Side-chain changes in a minibinder against a Treponema VanZ-like protein

The target was a VanZ-like domain-containing protein from Treponema. Its binding site was a largely hydrophobic surface formed by helices and an adjoining loop, with a few polar and charged side chains.

Target sequence: MISEKFVTYSMRCMSIGIAVAIFLLSAQSKLPIPPSISFPGLDKLLHACAFSGLAFALSFWFSADAWSAKPLKYAMFVCCIAACYGVSDEIHQIFVPGRDASIYDWFADCTGAVLAVTFRVGLMKFRSR

The binder had 63 residues, arranged as two helices joined by a loop.

Starting sequence: MIDIDLEIEKKIMIAMATILVAILQYVVDDNKENGPGPGFEELKAFNEIFKDFRKELIKELGN

Predicted starting complex, target first:
């Protein structure tokens, strides 16, 4: 269907858009956080949410048939791509004044990616019922 | 049933775009108020591109 192709193509563009957004936001020396929503661990939550969005959008680079046939294989591919991007993001932050590279941020990135691909697999199993 | 699955994906995509635009716009506004940081012009330009992208998504998917 044309609508299915539009969604797929748009999600692929979204994955590129999210990757660019992560890079540009990481280039900021300080990210402004409104005090009204600030809490301990918010930075980890933001990493997890961003990489969940990235990984979910990346999952549309593989067809629904591929996900149905070998869901673990494509979950590993998407998580690997997201994890590698997370490493590059941490390396980039070393060169940004006022930003700190942190393995805990990378753990949050990976957690977000895993949640996204788990959700993607869940949607595929639900649809096939 | 297939229509329900596609509708869920459409809603997720619009939500993702909306959240990203909100975050990008907030950071752009902060840079305007508190002085531009590194990459402000790139961030501002990208935010405008992505706003247009979100508009197209809503137009094509939200009907």
């Amino acid at each position: 269907m044309i609508s299915e192709k539009f969604v797929t193509y748009s999600m692929r563009c979204m994955s590129i858009g999210i990757a660019v957004a992560i890079f540009l936001l990481s280039a900021q020396s300080k990210l402004p956080i409104p005090p009204s929503i600030s809490f301990p661990g918010l930075d980890k939550l933001l990493h997890a949410c961003a990489f969940s969005g990235l990984a979910f959008a990346l999952s549309f680079w593989f067809s629904a048939d591929a996900w149905s046939a070998k869901p673990l294989k494509y979950a590993m591919f998407v998580c690997c791509i997201a994890a590698c991007y997370g490493v590059s993001d941490e390396i980039h932050q070393i060169f940004v004044p006022g930003r700190d590279a942190s393995i805990y941020d990378w753990f949050a990135d990976c957690t977000g990616a895993v949640l996204a691909v788990t959700f993607r697999v869940g949607l595929m199993k639900f649809r096939s019922r | 049933m297939i229509d329900i699955d596609l509708e869920i994906e459409k809603k997720i995509m619009i939500a993702m775009a909306t959240i990203l635009v909100a975050i990008l716009q907030y950071v752009v506004d902060d840079n305007k108020e508190n002085g531009p940081g590194p990459g402000f012009e790139e961030l501002k330009a990208f935010n405008e591109i992505f706003k247009d992208f979100r508009k197209e998504l809503i137009k094509e998917l939200g009907n």

All structures and outcomes here were computed rather than measured, with effects on binding inferred from modelled complexes. Each trial was made on the best design so far, called the template, and compared with it.

The first trial, Asp30Glu, was predicted to be neutral, and the starting design remained the template. Late in the binder's first helix, either acid rested against target Pro32, so the extra methylene reached nothing new. A backbone hydrogen bond from binder Pro38 to target Gln28 disappeared at no evident cost.

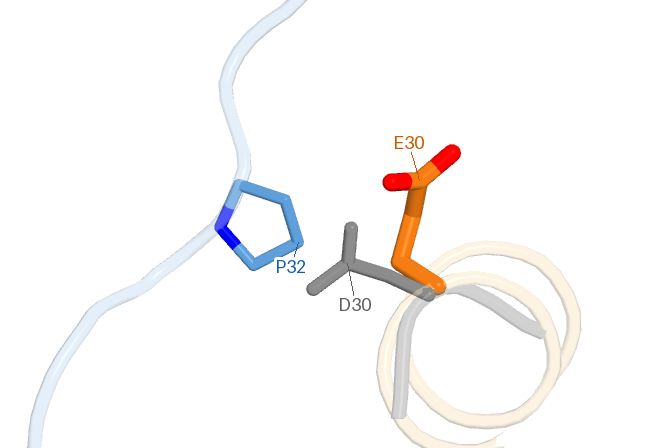
Asp30Glu beside target Pro32, with the old side chain in gray, the new one in orange and the target in blue. Each close-up shows one of several predicted models, with close polar atoms joined by dashes; the discussion ignores those that don't recur across predictions.

Met1Ser increased predicted affinity and was carried forward. The N-terminal methionine had no steady partner, and the small, polar serine only grazed target Ala64 and Asp65. Nearby, binder Asp3 gained contact with target Ala64 and a salt bridge to target Arg120, which also met binder Ile4 but lost its bridge to binder Glu9. The benefit may have come from this resettling of the terminus.

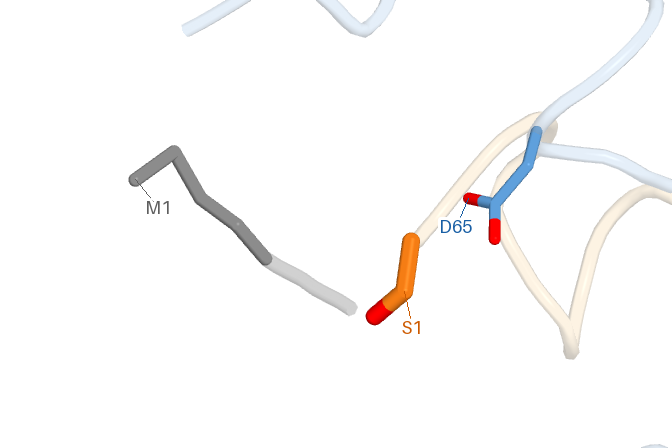
Met1Ser near target Asp65, with the old binder laid onto the new pose.

Tyr26Met/Asn31Asp/Glu60Ile was predicted to be strongly deleterious. In the template, binder Tyr26 lay against target Pro32 and Pro34, Asn31 hydrogen-bonded to target Gln28, and Glu60 touched target Phe6. The variant could not be placed reliably on the target. Aromatic rings stack well on prolines, so losing the tyrosine was a plausible cause, though its effect was not isolated.

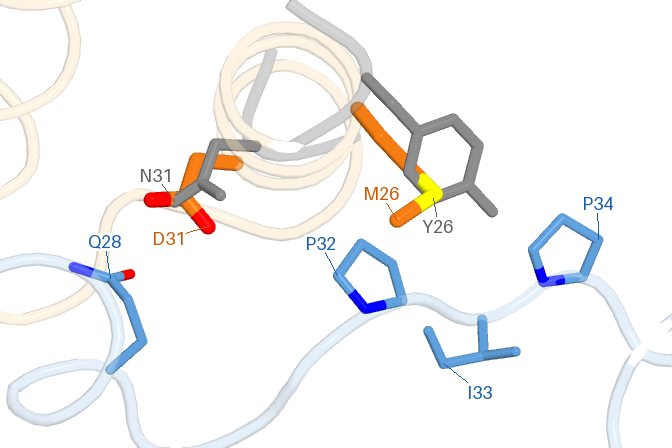
Tyr26Met and Asn31Asp with target Gln28, Pro32, Ile33 and Pro34.

With Met16Ser/Pro38Phe/Phe46Trp, predicted affinity fell sharply. Binder Met16 had nestled among target Met11, Met14, Gly53 and Phe56, Pro38 sat in the connecting loop, and Phe46 covered target Gly17, Val20, Ala21 and Leu24. No dependable complex emerged. Removing hydrophobic bulk from one helix, adding it to the other and loosening the loop could each have contributed.

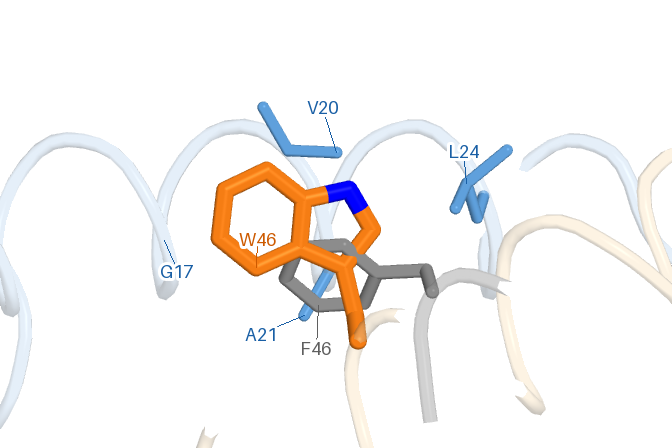
Phe46Trp against target Gly17, Val20, Ala21 and Leu24.

Leu24Ile, in the first helix, decreased predicted affinity. Both isomers touched target Leu25, but binder Asp3 and Ile4 lost their contacts with target Arg120, and Asp3 also left target Ala64. A beta-branched side chain suits a helix less well, although the local contacts did not explain these distant losses.

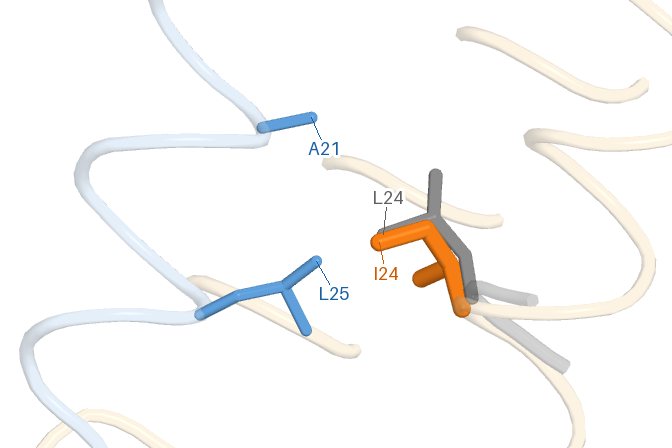
Leu24Ile beside target Ala21 and Leu25.

Asp3Glu/Asp5Glu was predicted to be strongly beneficial and gave the new template. At the start of the first helix, binder Asp5 had scarcely reached target Arg127, whereas the longer glutamate lay against it and formed a salt bridge. Position 3 gave up target Ala64 and Arg120, while binder Ser1 gained a backbone-to-backbone hydrogen bond with target Phe126. Together the changes appeared to shift the binder's terminus toward the end of the target's last helix.

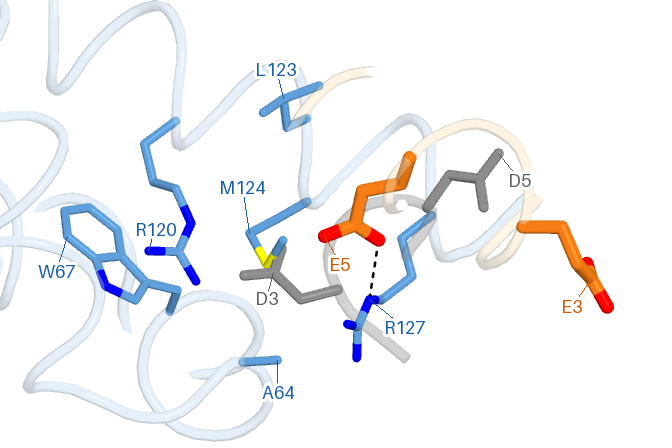
Asp3Glu and Asp5Glu with target residues including Ala64, Arg120 and Arg127.

Predicted affinity decreased with Glu5Val/Leu43Tyr. Valine touched target Phe126 and Arg127 but could not keep the salt bridge. On the second helix, tyrosine retained leucine's contact with target Leu24, reached Leu25 and Gln28, and hydrogen-bonded to the target backbone. Binder Leu24 and Val27 meanwhile lost their hold on target Leu25, so the ring may have gained its contacts at the first helix's expense.

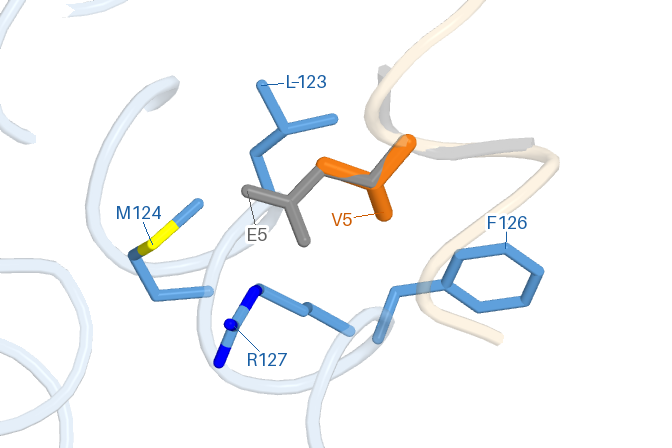
Glu5Val among target Leu123, Met124, Phe126 and Arg127.

Ile2His/Leu57Val raised predicted affinity, and both changes were kept. Binder Ile2 had simply leaned on target Arg127. Histidine, whose ring can donate and accept hydrogen bonds, preserved that contact and bonded to target Glu4 and Arg127, with a backbone-to-backbone bond to the arginine as well. Binder Val57 only brushed target Phe6, where leucine had packed. The new polar network seemed the likelier source of the gain, but neither change was tested alone.

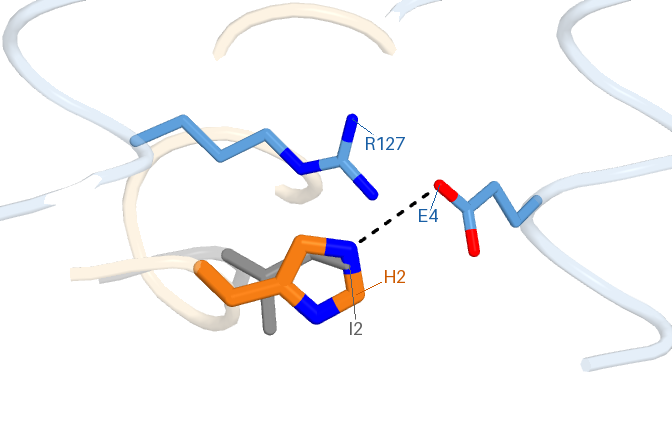
Ile2His with target Glu4 and Arg127.

The next trial, Leu6Asn/Phe46Tyr/Phe50Leu, brought a large decrease in predicted affinity. Binder Asn6 stayed against target Glu4 and added a hydrogen bond to target Ser3. Binder Tyr46 kept the old ring's contacts and bonded to the backbone of target Gly17. However, position 50 lost target Met14, and binder Ser1 lost its bond to target Phe126. The added hydrogen bonds perhaps failed to repay the burial of polar groups.

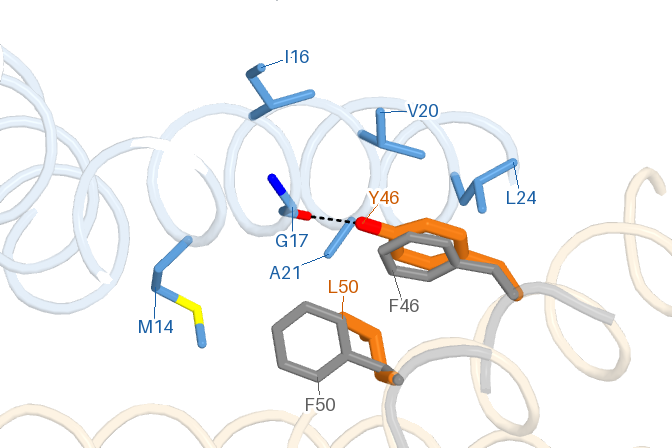
Phe46Tyr and Phe50Leu facing target Met14, Gly17, Val20, Ala21 and Leu24.

Ile4Met/Glu5Gln/Glu9Gln was predicted to be highly deleterious. Position 4 let go of target Phe126. Binder Gln5 exchanged the salt bridge to target Arg127 for a hydrogen bond to the backbone of target Leu123, and Gln9 kept target Phe60 but lost Leu123. Binder His2 also lost a hydrogen bond to Arg127. Removing two negative charges probably left this stretch less suited to the nearby target arginines.

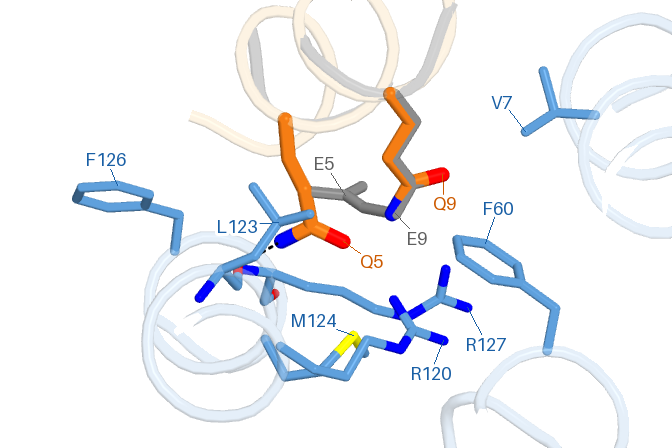
Glu5Gln and Glu9Gln with target residues including Phe60, Arg120, Leu123 and Arg127.

Met13Val/Phe46Leu/Phe50Met was predicted to be beneficial and became the template. Binder Val13 kept target Ser10 and Met11 while releasing Met14, Leu46 kept target Val20, Ala21 and Leu24 while releasing Gly17, and Met50 only skimmed target Met14, where phenylalanine had rested. Smaller side chains may have let the helices settle differently, since binder Leu20, Glu42 and Leu43 gained target Met14, Leu24 and Gln28, respectively. The gain came despite the loss of binder Glu5's salt bridge.

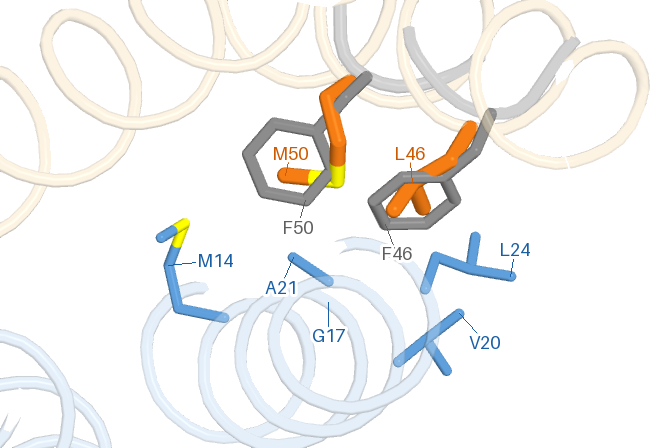
Phe46Leu and Phe50Met facing target Met14, Gly17, Val20, Ala21 and Leu24.

Ile4Met/Val13Ala left predicted affinity essentially unchanged and was not retained. Methionine met target Phe126 as isoleucine had. Alanine gave up most of valine's contact with target Ser10 and Met11, but binder Met16 picked up target Met14 and Phe56, and binder Ile8 reached Phe126, possibly compensating.

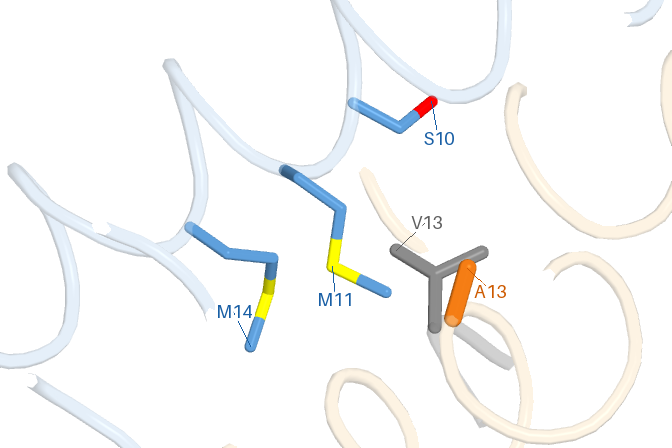
Val13Ala near target Ser10, Met11 and Met14.

For Leu6Met/Leu43Gln, the predicted effect was deleterious. Binder position 6 kept target Glu4 and traded Ser3 for Val7, while position 43 kept target Leu24 and lost Gln28. Binder Glu5 regained its salt bridge but left target Met124. A polar amide may have been a poorer partner for the target leucine, though the methionine could equally have mattered.

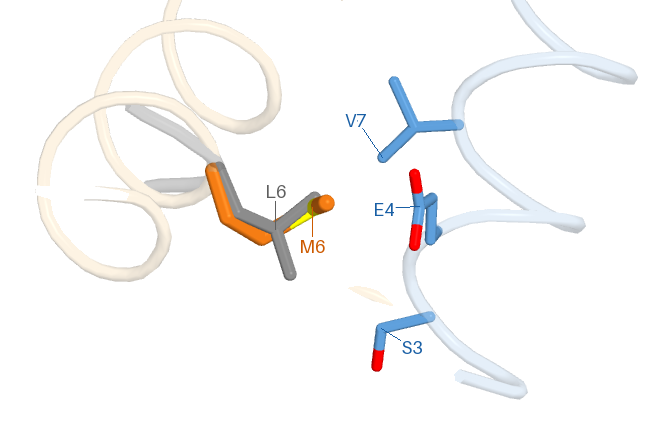
Leu6Met beside target Ser3, Glu4 and Val7.

Glu9Phe/Met16Trp/Phe53Thr lowered predicted affinity greatly. Binder Glu9 had contacted target Phe60, Met16 had fitted against target Met11 and Gly53, and Phe53 had covered target Ser10, Cys13 and Met14. The new complex was too uncertain for its contacts to be read. Two large rings may have crowded the first helix's face while threonine stripped packing from the second.

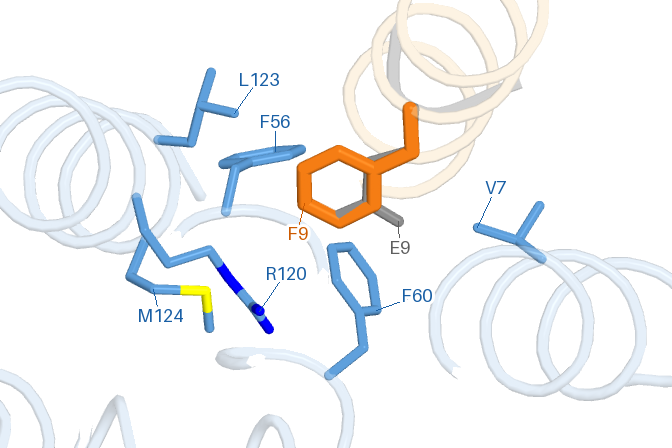
Glu9Phe with target residues including Val7, Phe56, Phe60 and Arg120.

Predicted affinity dropped steeply with Glu5Trp/Leu43His. Tryptophan kept glutamate's contacts with target Met124 and Arg127 and added Leu123, while histidine touched target Leu24 and Gln28 as leucine had. The losses lay elsewhere: binder Ser1, Ile8 and Val27 parted from target Phe126, Leu123 and Leu25, respectively. The new rings may have displaced their neighbours.

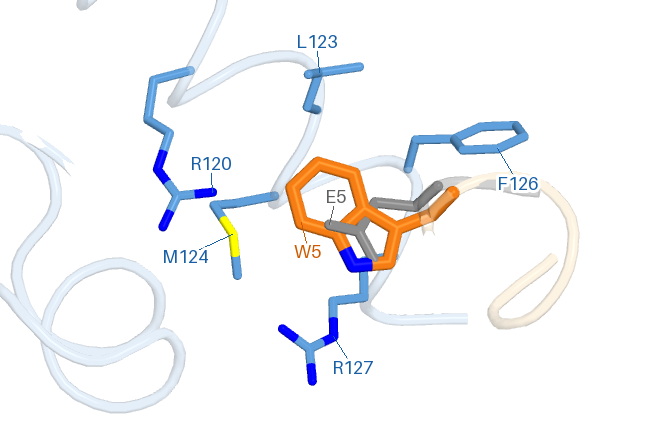
Glu5Trp among target Arg120, Leu123, Met124, Phe126 and Arg127.

Asn31Asp/Glu60Lys was predicted to be deleterious. Binder Asn31 had hydrogen-bonded to target Gln28, whereas aspartate, which lacks the amide donor, hardly reached it. Lysine lay against target Phe6 just as glutamate had. The lost bond offered the simplest explanation, although an effect of the charge reversal could not be excluded.

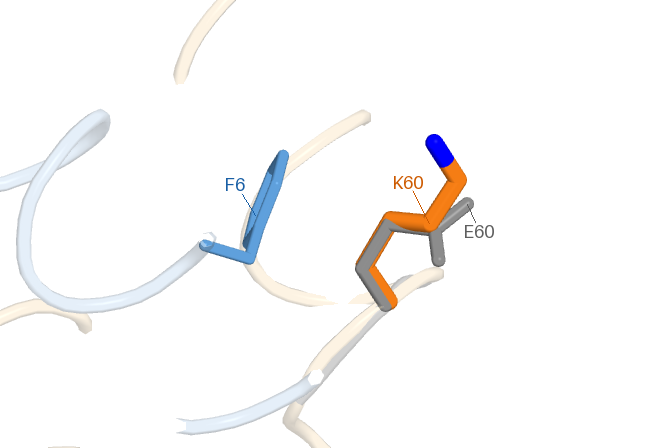
Glu60Lys beside target Phe6.

Val13Pro/Glu56Ile produced a large fall in predicted affinity. Proline kept target Ser10 and Met11 and added Val7, while isoleucine loosened glutamate's contact with target Phe6. Binder Ser1 and Ile4 lost target Phe126, and His2 no longer lay against target Arg127. Proline cannot donate a helical hydrogen bond, so it may have distorted the first helix and unseated the terminus.

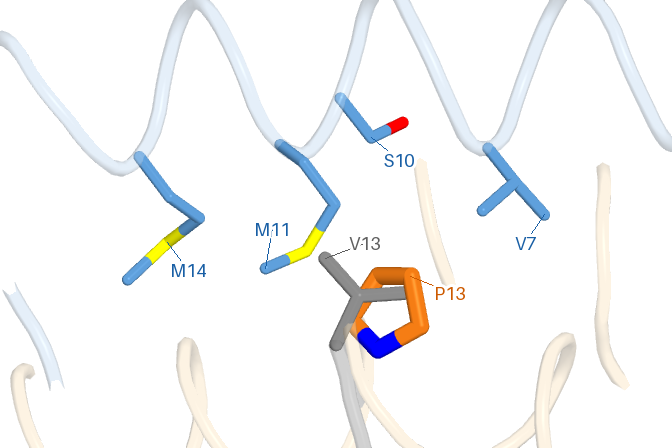
Val13Pro against target Val7, Ser10, Met11 and Met14.

Ile4Met/Glu7Gln was predicted to be neutral, leaving the template in place. Either side chain at binder position 4 contacted target Phe126, and position 7 had no steady partner before or after. Ile4Met had now appeared in two neutral pairs, suggesting that the earlier cost of Ile4Met/Glu5Gln/Glu9Gln lay mainly with the glutamines.

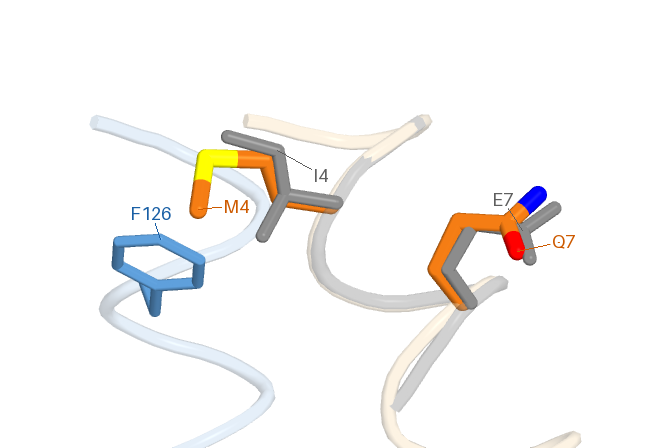
Ile4Met and Glu7Gln with target Phe126.

The best design overall carried Met1Ser/Ile2His/Asp3Glu/Asp5Glu/Met13Val/Phe46Leu/Phe50Met/Leu57Val. Its predicted affinity was far above that of the start, and its interface was modelled with confidence.

Final sequence: SHEIELEIEKKIVIAMATILVAILQYVVDDNKENGPGPGFEELKALNEIMKDFRKEVIKELGN

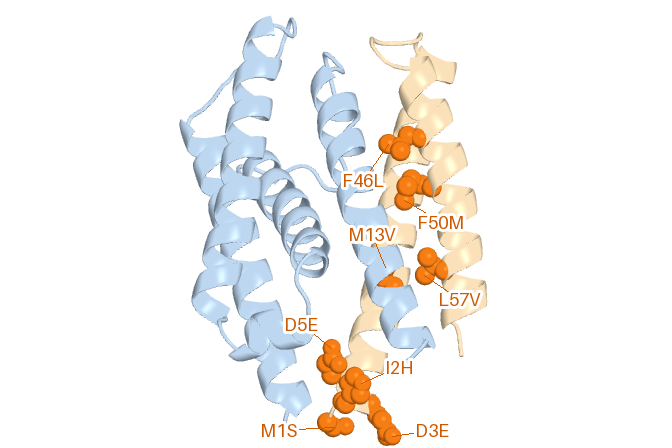
The whole final complex, with the target in pale blue, the binder in pale orange and side chains that differ from the start as orange spheres.

Against this target, the predictions favored a polar N-terminal anchor followed by a long hydrophobic face. In the anchor, binder Ser1 bonded to the backbone of target Phe126, His2 linked target Glu4 and Arg127, and Glu5 lay along Arg127. Glutamate was the preferred residue at position 5, even though its salt bridge came and went.

Along the face, they favored moderately sized aliphatic side chains or methionine at binder positions 12, 13, 16 and 20, over the patch around target Met11 and Met14, and leucines at 43 and 46 against target Leu24. The best design also kept binder Leu6 against target Ser3 and Glu4, Phe53 over target Cys13, Tyr26 on the target's loop prolines, Val27 against target Leu25, and the Asn31 amide bonded to target Gln28. Binder positions 4, 7 and 30 tolerated conservative changes, and 13 accepted alanine.

The predictions disfavored isoleucine at binder position 24. They also went against variants that neutralized the acids at 5 and 9, put proline at 13, made 16 much smaller or larger, placed an acid at 31, or brought larger or more polar side chains to 43 and 46, although these changes were only tried in combinations. Extra hydrogen bonds or packing at one position were generally not favored when they came with losses at the anchor.